Side-chain changes in a minibinder for ribosome-binding factor A

The starting design is a 76-residue minibinder, modelled with its first and third helices against ribosome-binding factor A from Sandaracinus amylolyticus. Every structure here is computed, and each reported effect rests on a prediction model's score for the interface, not on measurement.

Target sequence: MRPNETDEVPAAAAFHPDARTKQRCAEYEVALAEALRLEMERDACLDEALLLEVAPHPDVTSVLVVVVAPASRHVLLRDALERARERMQQVIAARVAGAPPELTFAVMPPADVSS

Starting binder sequence: MARRRRRRRLRRRVERIREFYRPFRYPFFSILASGPSAEEALKALKDFIKESPGKLTPEEIRFLENAAEAMVEALR

Co-folded model of the target and the binder:
């Protein structure tokens, strides 16, 4: 028997973010996709960068933004995203009520699948 | 013109990947939010991937592991 057994309900609730969190992350997702599109016009390093995920961490005031791009572009992409961070937050603020979240960027390669 | 076609192809690929990733999305959120060390979080994510029903290809497993690694590294 593990210590988490008495906390089983909280662990199960942690696997299911509530509807407000899901809604907010979906709104951030739309806004960030647009923000990336706008940044691509400023910086060719973002040309092949695509948004995979907006994850609350720990909640909607601070989100992990997962971006897929070829590995050869990762160093430059990370720098470009950090330079664009505040502009991307402004795009969120224009589209989603309230203060925009803190953004933490995770950059990963596409799958090694040939399709 | 070539840039536009390449971008369209990449977008379709990512959309398929996002649909594939969706069932793992909330378990990943929960494990990351649990608050263990980066090492423990990564191990828990890899264990979760391994315990998934055996319909994942080696490429899909590698993608999920790459995503877990990228997320954990970003939070260090």
């Amino acid at each position: 028997m593990r210590p988490n057994e008495t906390d089983e309900v909280p662990a199960a609730a942690a696997f299911h973010p509530d509807a407000r969190t899901k809604q907010r992350c979906a709104e951030y997702e739309v806004a960030l996709a647009e923000a990336l599109r706008l940044e691509m016009e400023r910086d060719a390093c973002l040309d092949e960068a695509l948004l995979l995920e907006v994850a609350p961490h720990p909640d909607v005031t601070s989100v992990l933004v997962v971006v897929v791009a070829p590995a050869s572009r990762h160093v430059l992409l990370r720098d470009a995203l950090e330079r664009a961070r505040e502009r991307m937050q402004q795009v969120i603020a224009a589209r989603v009520a309230g203060a925009p979240p803190e953004l933490t960027f995770a950059v990963m390669p596409p799958a090694d699948v040939s399709s | 013109m070539a840039r536009r076609r390449r971008r369209r192809r990449l977008r379709r690929r990512v959309e398929r990947i996002r649909e594939f990733y969706r069932p793992f999305r909330y378990p990943f959120f929960s494990i990351l939010a649990s608050g263990p060390s980066a090492e423990e979080a990564l191990k828990a994510l890899k264990d979760f991937i391994k315990e998934s029903p055996g319909k994942l290809t080696p490429e899909e497993i590698r993608f999920l592991e790459n995503a877990a690694e990228a997320m954990v590294e970003a939070l260090r």

Binder helix 1 opens with R3, R6 and R7, which form salt bridges to target D47, with R6 also reaching E48. Further along, binder V14, R18, Y21, R25 and F29 follow the target strand from L50 to P56, while Y26, P27 and S30 meet the region of target F15, P17 and K22. Helix 3 lays binder F63, A67, A70, M71, A74 and L75 over a largely nonpolar surface that includes target L64, V66, A106 and M108. Each mutant is made from and compared with the baseline, the best design so far. Changes always refer to binder residues.

1. Y26M, in helix 1, is predicted to impair binding. The tyrosine lies against target P17 and K22, whereas methionine keeps only P17. A broad ring probably covers the proline and the lysine's carbon chain better than a thin, flexible side chain can. New contacts from binder R3 and L10 do not compensate, and the starting design remains the baseline.

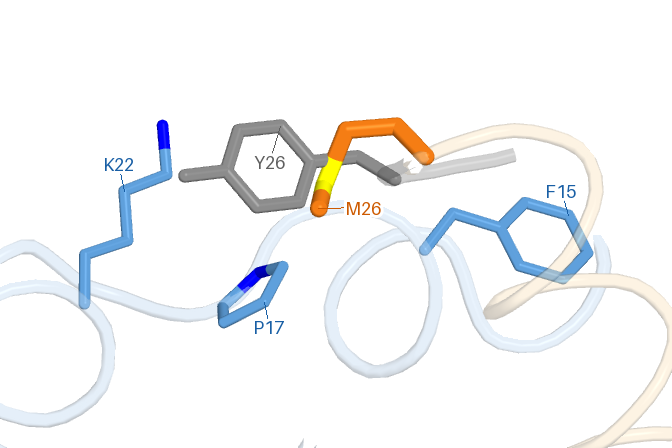
Y26M beside target F15, P17 and K22, with the old side chain gray, the new one orange and the target's residues blue, as in all close-ups. Here and below, any dashes link polar atoms that lie close in one sampled model; the discussion ignores those that don't recur across predictions.

2. R13W in helix 1 and M71L in helix 3 together bring a large predicted loss. R13 has no steady target contact in the baseline, while M71 rests on target L64 and V66. The mutant cannot be placed on the target with confidence. Either the bulky tryptophan or the branched leucine could be responsible, and neither is kept.

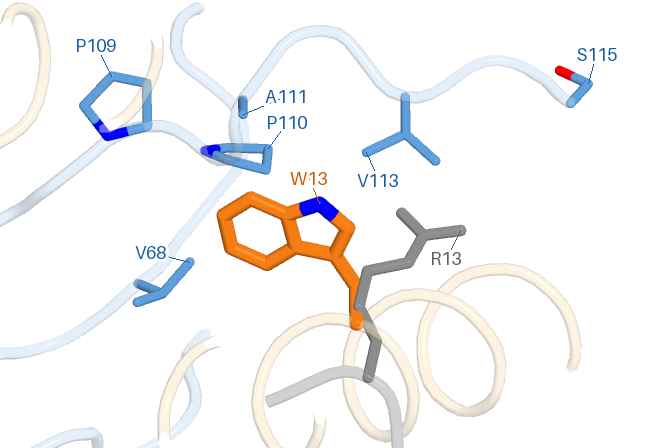
R13W with target V68, P109, P110, A111, V113 and S115.

3. R3P, near the start of helix 1, leaves predicted binding about the same. The salt bridge to target D47 disappears, and proline finds no lasting partner. This suggests that the bridge is dispensable, although new contacts from binder F20 and E60 to target V113 may offset its loss. The baseline is unchanged.

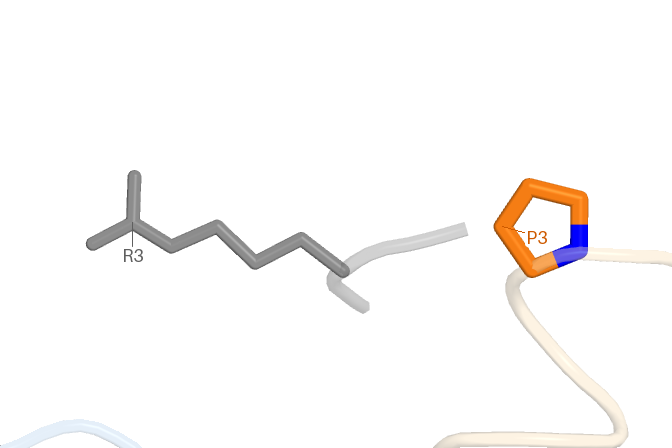
R3P, with the old binder laid onto the new pose and no target residue close enough to be drawn.

4. P27I, in helix 1, is expected to have little effect on affinity. Proline touches target F15, while isoleucine makes no steady contact. Elsewhere, binder V14 picks up target V68, and F20 and E60 reach V113. The contact between position 27 and F15 appears to be expendable, but the change offers no advantage and is not adopted.

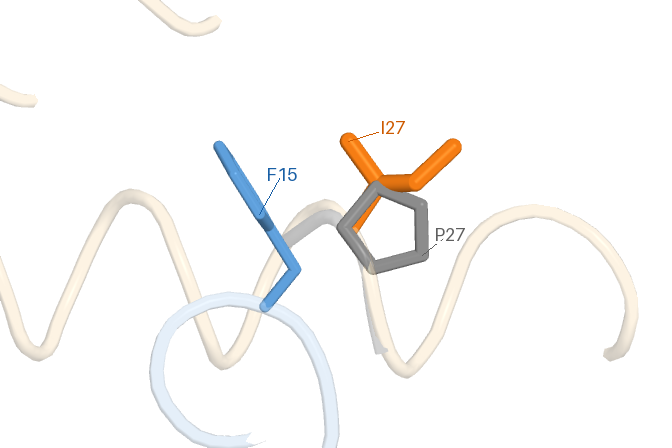
P27I beside target F15.

5. P27L is predicted to diminish binding sharply. In place of the baseline arrangement, with proline against target F15, the model finds no reliable pose. Because the similarly sized isoleucine is tolerated, neither bulk nor the removal of proline is a sufficient reason. The contacts leave the difference unexplained, and P27 stays.

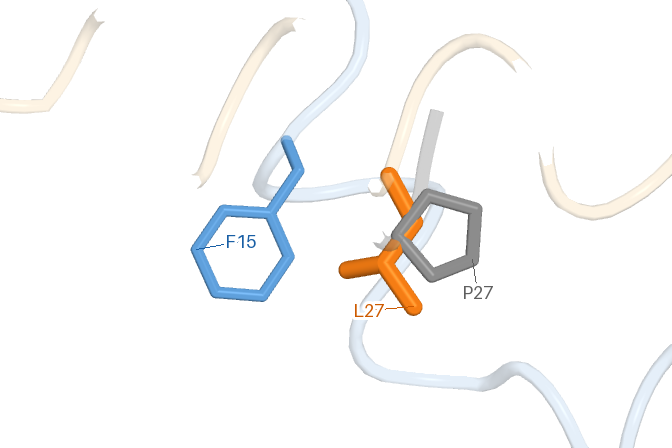
P27L beside target F15.

6. L75H, at the end of helix 3, is far inferior by the score. Leucine sits against target H57 and L64, and with histidine the complex is no longer confidently modelled. A polar, planar ring is plausibly a poor substitute for an aliphatic side chain at this edge of the nonpolar surface. The leucine is retained.

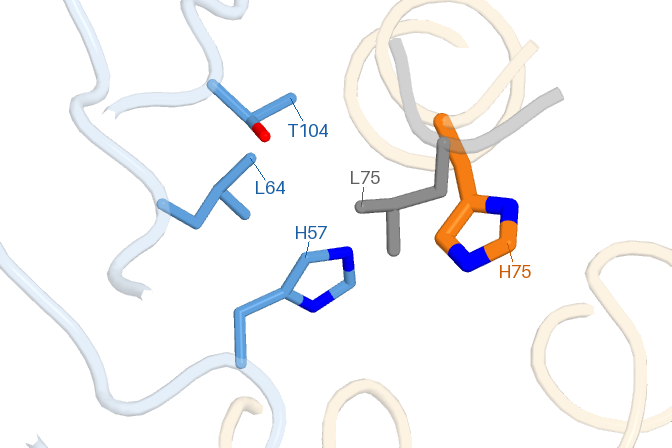
L75H with target H57, L64 and T104.

7. A67S, in helix 3, is expected to reduce affinity greatly. Serine still touches target M108, as alanine does, but the binder shifts. Its L10, V14 and I17 gain nonpolar contacts, while Y21 leaves target E53, F29 leaves P56 and A70 leaves M108. A hydroxyl may be costly to bury against methionine, and serine also favors helices less than alanine does. The change is rejected.

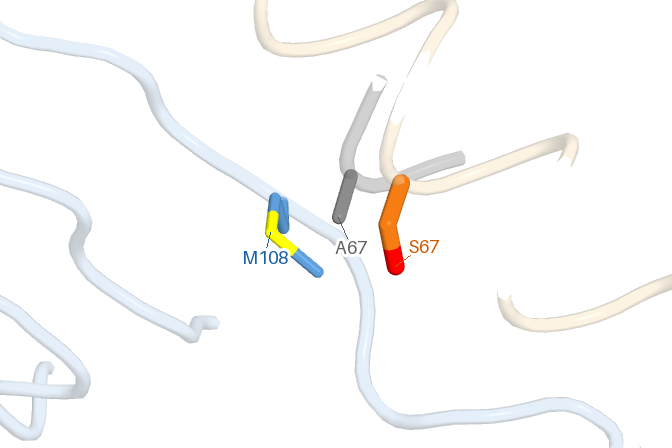
A67S against target M108.

8. A67E also gives a large predicted loss and is set aside. Glutamate puts a longer, charged side chain where alanine meets target M108, and no dependable pose emerges. Taken with the serine result, this suggests that the site disfavors polar groups. Whether a larger nonpolar residue would fit is untested.

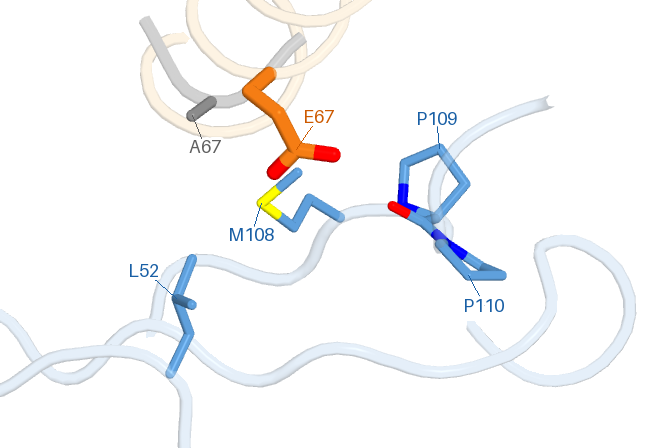
A67E, with the mutant laid onto the earlier design's pose, near target L52, M108, P109 and P110.

9. Y21F, in helix 1, is predicted to impair binding severely. Tyrosine lies against target E53, but phenylalanine holds no steady contact, and as the pose shifts, binder F29 loses target P56. Since the two residues differ only by a hydroxyl, that group probably helps seat the ring beside the acidic side chain, although the baseline shows no hydrogen bond there. Y21 is kept.

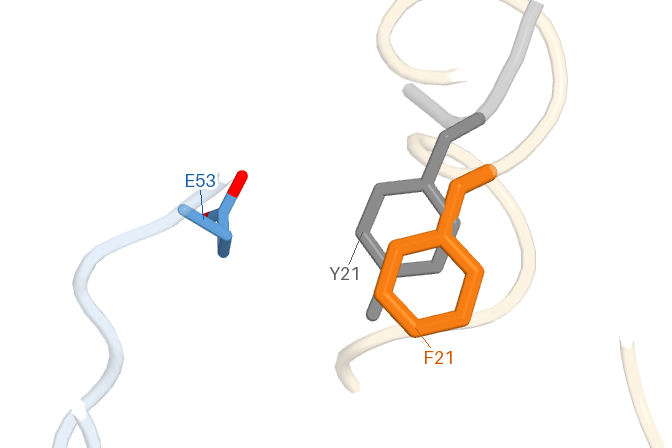
Y21F beside target E53.

10. S30R, in helix 1, is predicted to improve binding. Both residues contact target F15, but arginine offers a longer chain and a flat, charged end, features that may suit an aromatic partner. Binder Y26 now touches F15 too, and R13 and F20 reach target P110 and V113, although A70 loses M108. The benefit may therefore be spread across the interface. This mutant becomes the baseline.

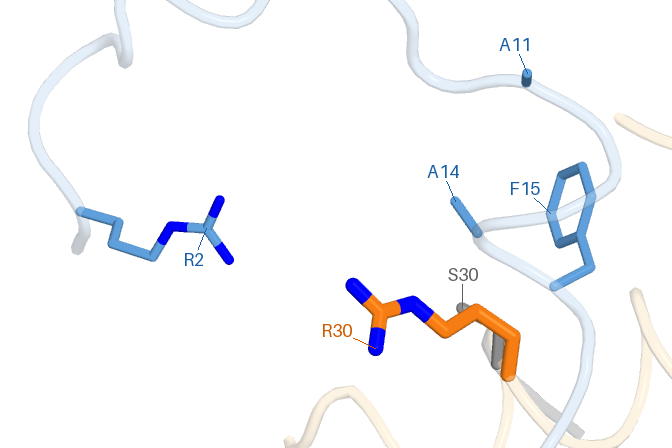
S30R with target R2, A11, A14 and F15.

11. R18N, in helix 1, is much inferior by the score. Arginine forms a salt bridge with target E29, hydrogen-bonds to the backbone of L51 and rests on L52. Asparagine preserves only the L52 contact, presumably because it lacks both the reach and the charge. Binder Y21 also loses target E53, and R13 and F20 lose D112 and V113. The baseline keeps R18.

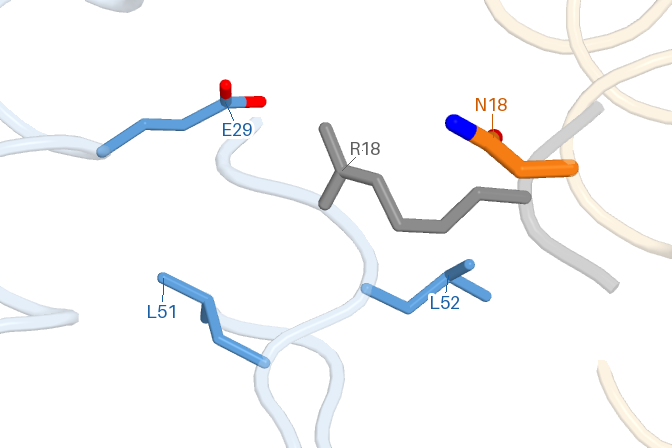
R18N with target E29, L51 and L52.

12. F20D in helix 1, combined with F63L in helix 3, is expected to reduce affinity markedly. In the baseline, F20 covers target V113, and F63 covers M108 and A111. The mutant has no trustworthy pose. Placing a charge beside valine and shrinking an aromatic contact could each do harm, but their effects cannot be separated. Both phenylalanines stay.

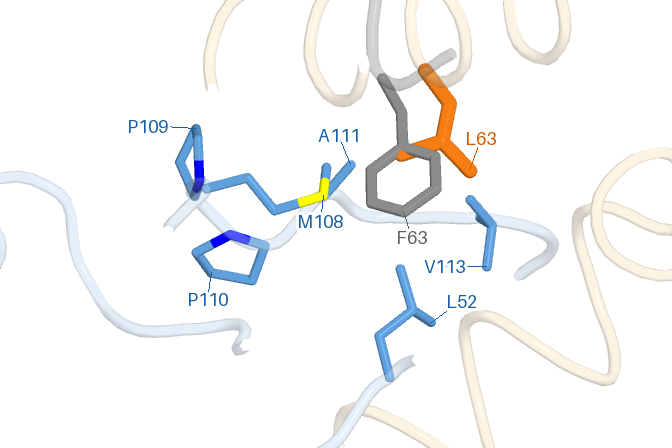
F63L, with the mutant laid onto the earlier design's pose, near target L52, M108, P109, P110, A111 and V113.

13. F29W, in helix 1, yields a predicted gain. Tryptophan keeps the phenylalanine's contacts with target P17, E53, A55 and P56, extends to C25 and adds a hydrogen bond to E53. Binder Y21 now hydrogen-bonds to E53 as well. The indole seems well matched to this site, offering more nonpolar surface along with an NH donor for the glutamate. W29 joins R30 in the new baseline.

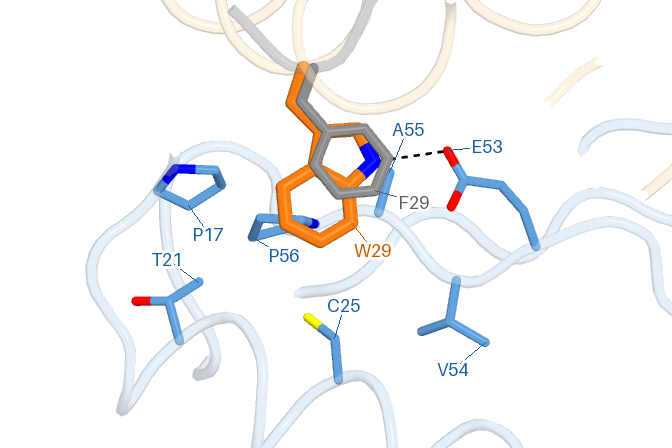
F29W among target P17, T21, C25, E53, V54, A55 and P56.

14. L10Y and P27H, both in helix 1, are together predicted to boost binding. Where leucine touches target E48, tyrosine lies against M40, A49 and L50 and hydrogen-bonds to the A49 backbone. P27 only grazes target F15, and histidine has no steady contact. Binder R13 and I17 move from target P110 to L50, with I17 also meeting L52 and R13 giving up its salt bridge to D112. The contacts point toward the tyrosine, but no mutant isolates it. Both changes enter the baseline.

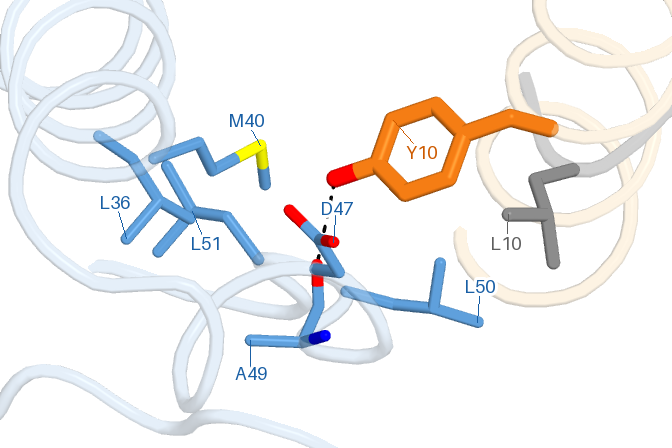
L10Y, with the old binder laid onto the new pose, near target L36, M40, D47, A49, L50 and L51.

15. R30K in helix 1 and M71V in helix 3 are jointly predicted to diminish binding substantially. Lysine still meets target F15, but valine keeps only L64 of the methionine's two partners, losing V66. The pose shifts, and binder Y10 trades target A49 for other contacts. Valine may be too short, or lysine may be a poor stand-in for arginine's flat end. The pairing leaves this open, and neither change is adopted.

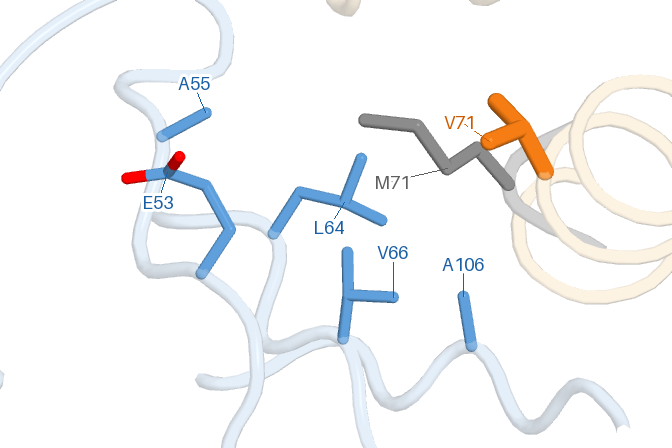
M71V with target E53, A55, L64, V66 and A106.

16. Y26M in helix 1, paired with E59Y in helix 3, is inferior by the score. Methionine only brushes target P17 and K22, on which the tyrosine rests, and position 59 moves from target D112 to A111. Binder F20 and E60 lose target V113, and R13 loses L50. The result agrees with the predicted loss for Y26M alone, while the separate effect of E59Y is unknown. The baseline stands.

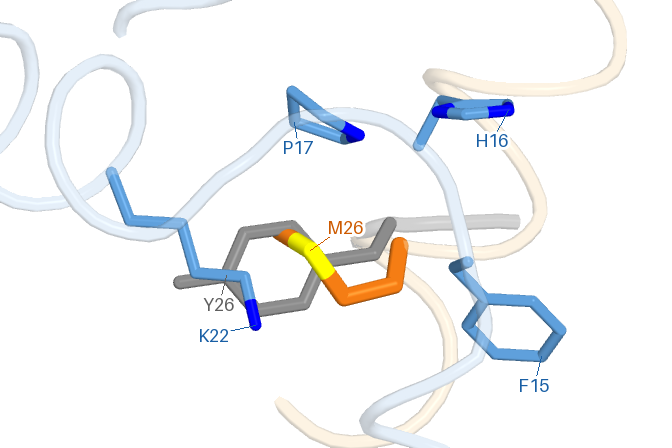
Y26M with target F15, H16, P17 and K22.

The best design overall is mutant 14, which carries L10Y, P27H, F29W and S30R. It is far superior to the starting design by the score, and its interface is predicted with confidence.

Final binder sequence: MARRRRRRRYRRRVERIREFYRPFRYHFWRILASGPSAEEALKALKDFIKESPGKLTPEEIRFLENAAEAMVEALR

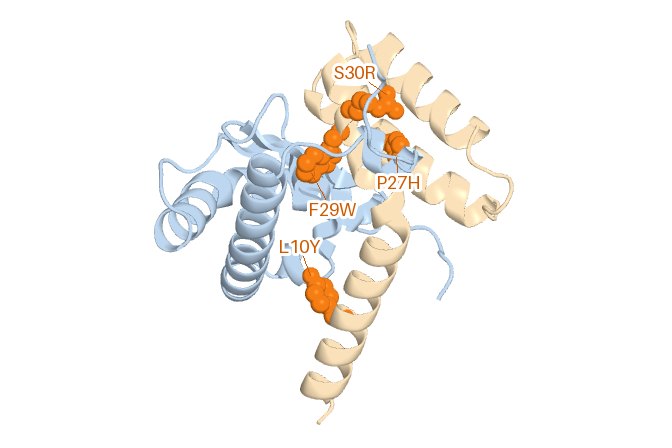
The whole final complex, with the target pale blue, the binder pale orange and the side chains that differ from the start as orange spheres.

The predictions favor a binder that covers the target's nonpolar strand residues while supplying polar partners for their neighbors. On helix 1, they favor tyrosine at 21 and tryptophan at 29, both hydrogen-bonding to target E53, and a long arginine at 18 that reaches the L51 backbone. Tyrosine is preferred to methionine at 26, against target P17 and K22, and arginine to serine at 30, against F15. Tyrosine at 10 appears to suit target M40, A49 and L50, though it is tested only alongside P27H. Binder positions 3 and 27 seem to contribute little directly.

On helix 3, the predictions favor alanine at 67 against target M108 and leucine at 75 against H57 and L64. Binder F63 and M71, like F20 on helix 1, also make nonpolar contacts that seem worth preserving, though the evidence comes only from paired changes. The changes to avoid, by these predictions, are polar residues at 67, histidine at 75, a short neutral side chain at 18, removal of the hydroxyl at 21, methionine at 26 and, for reasons the contacts do not reveal, leucine at 27.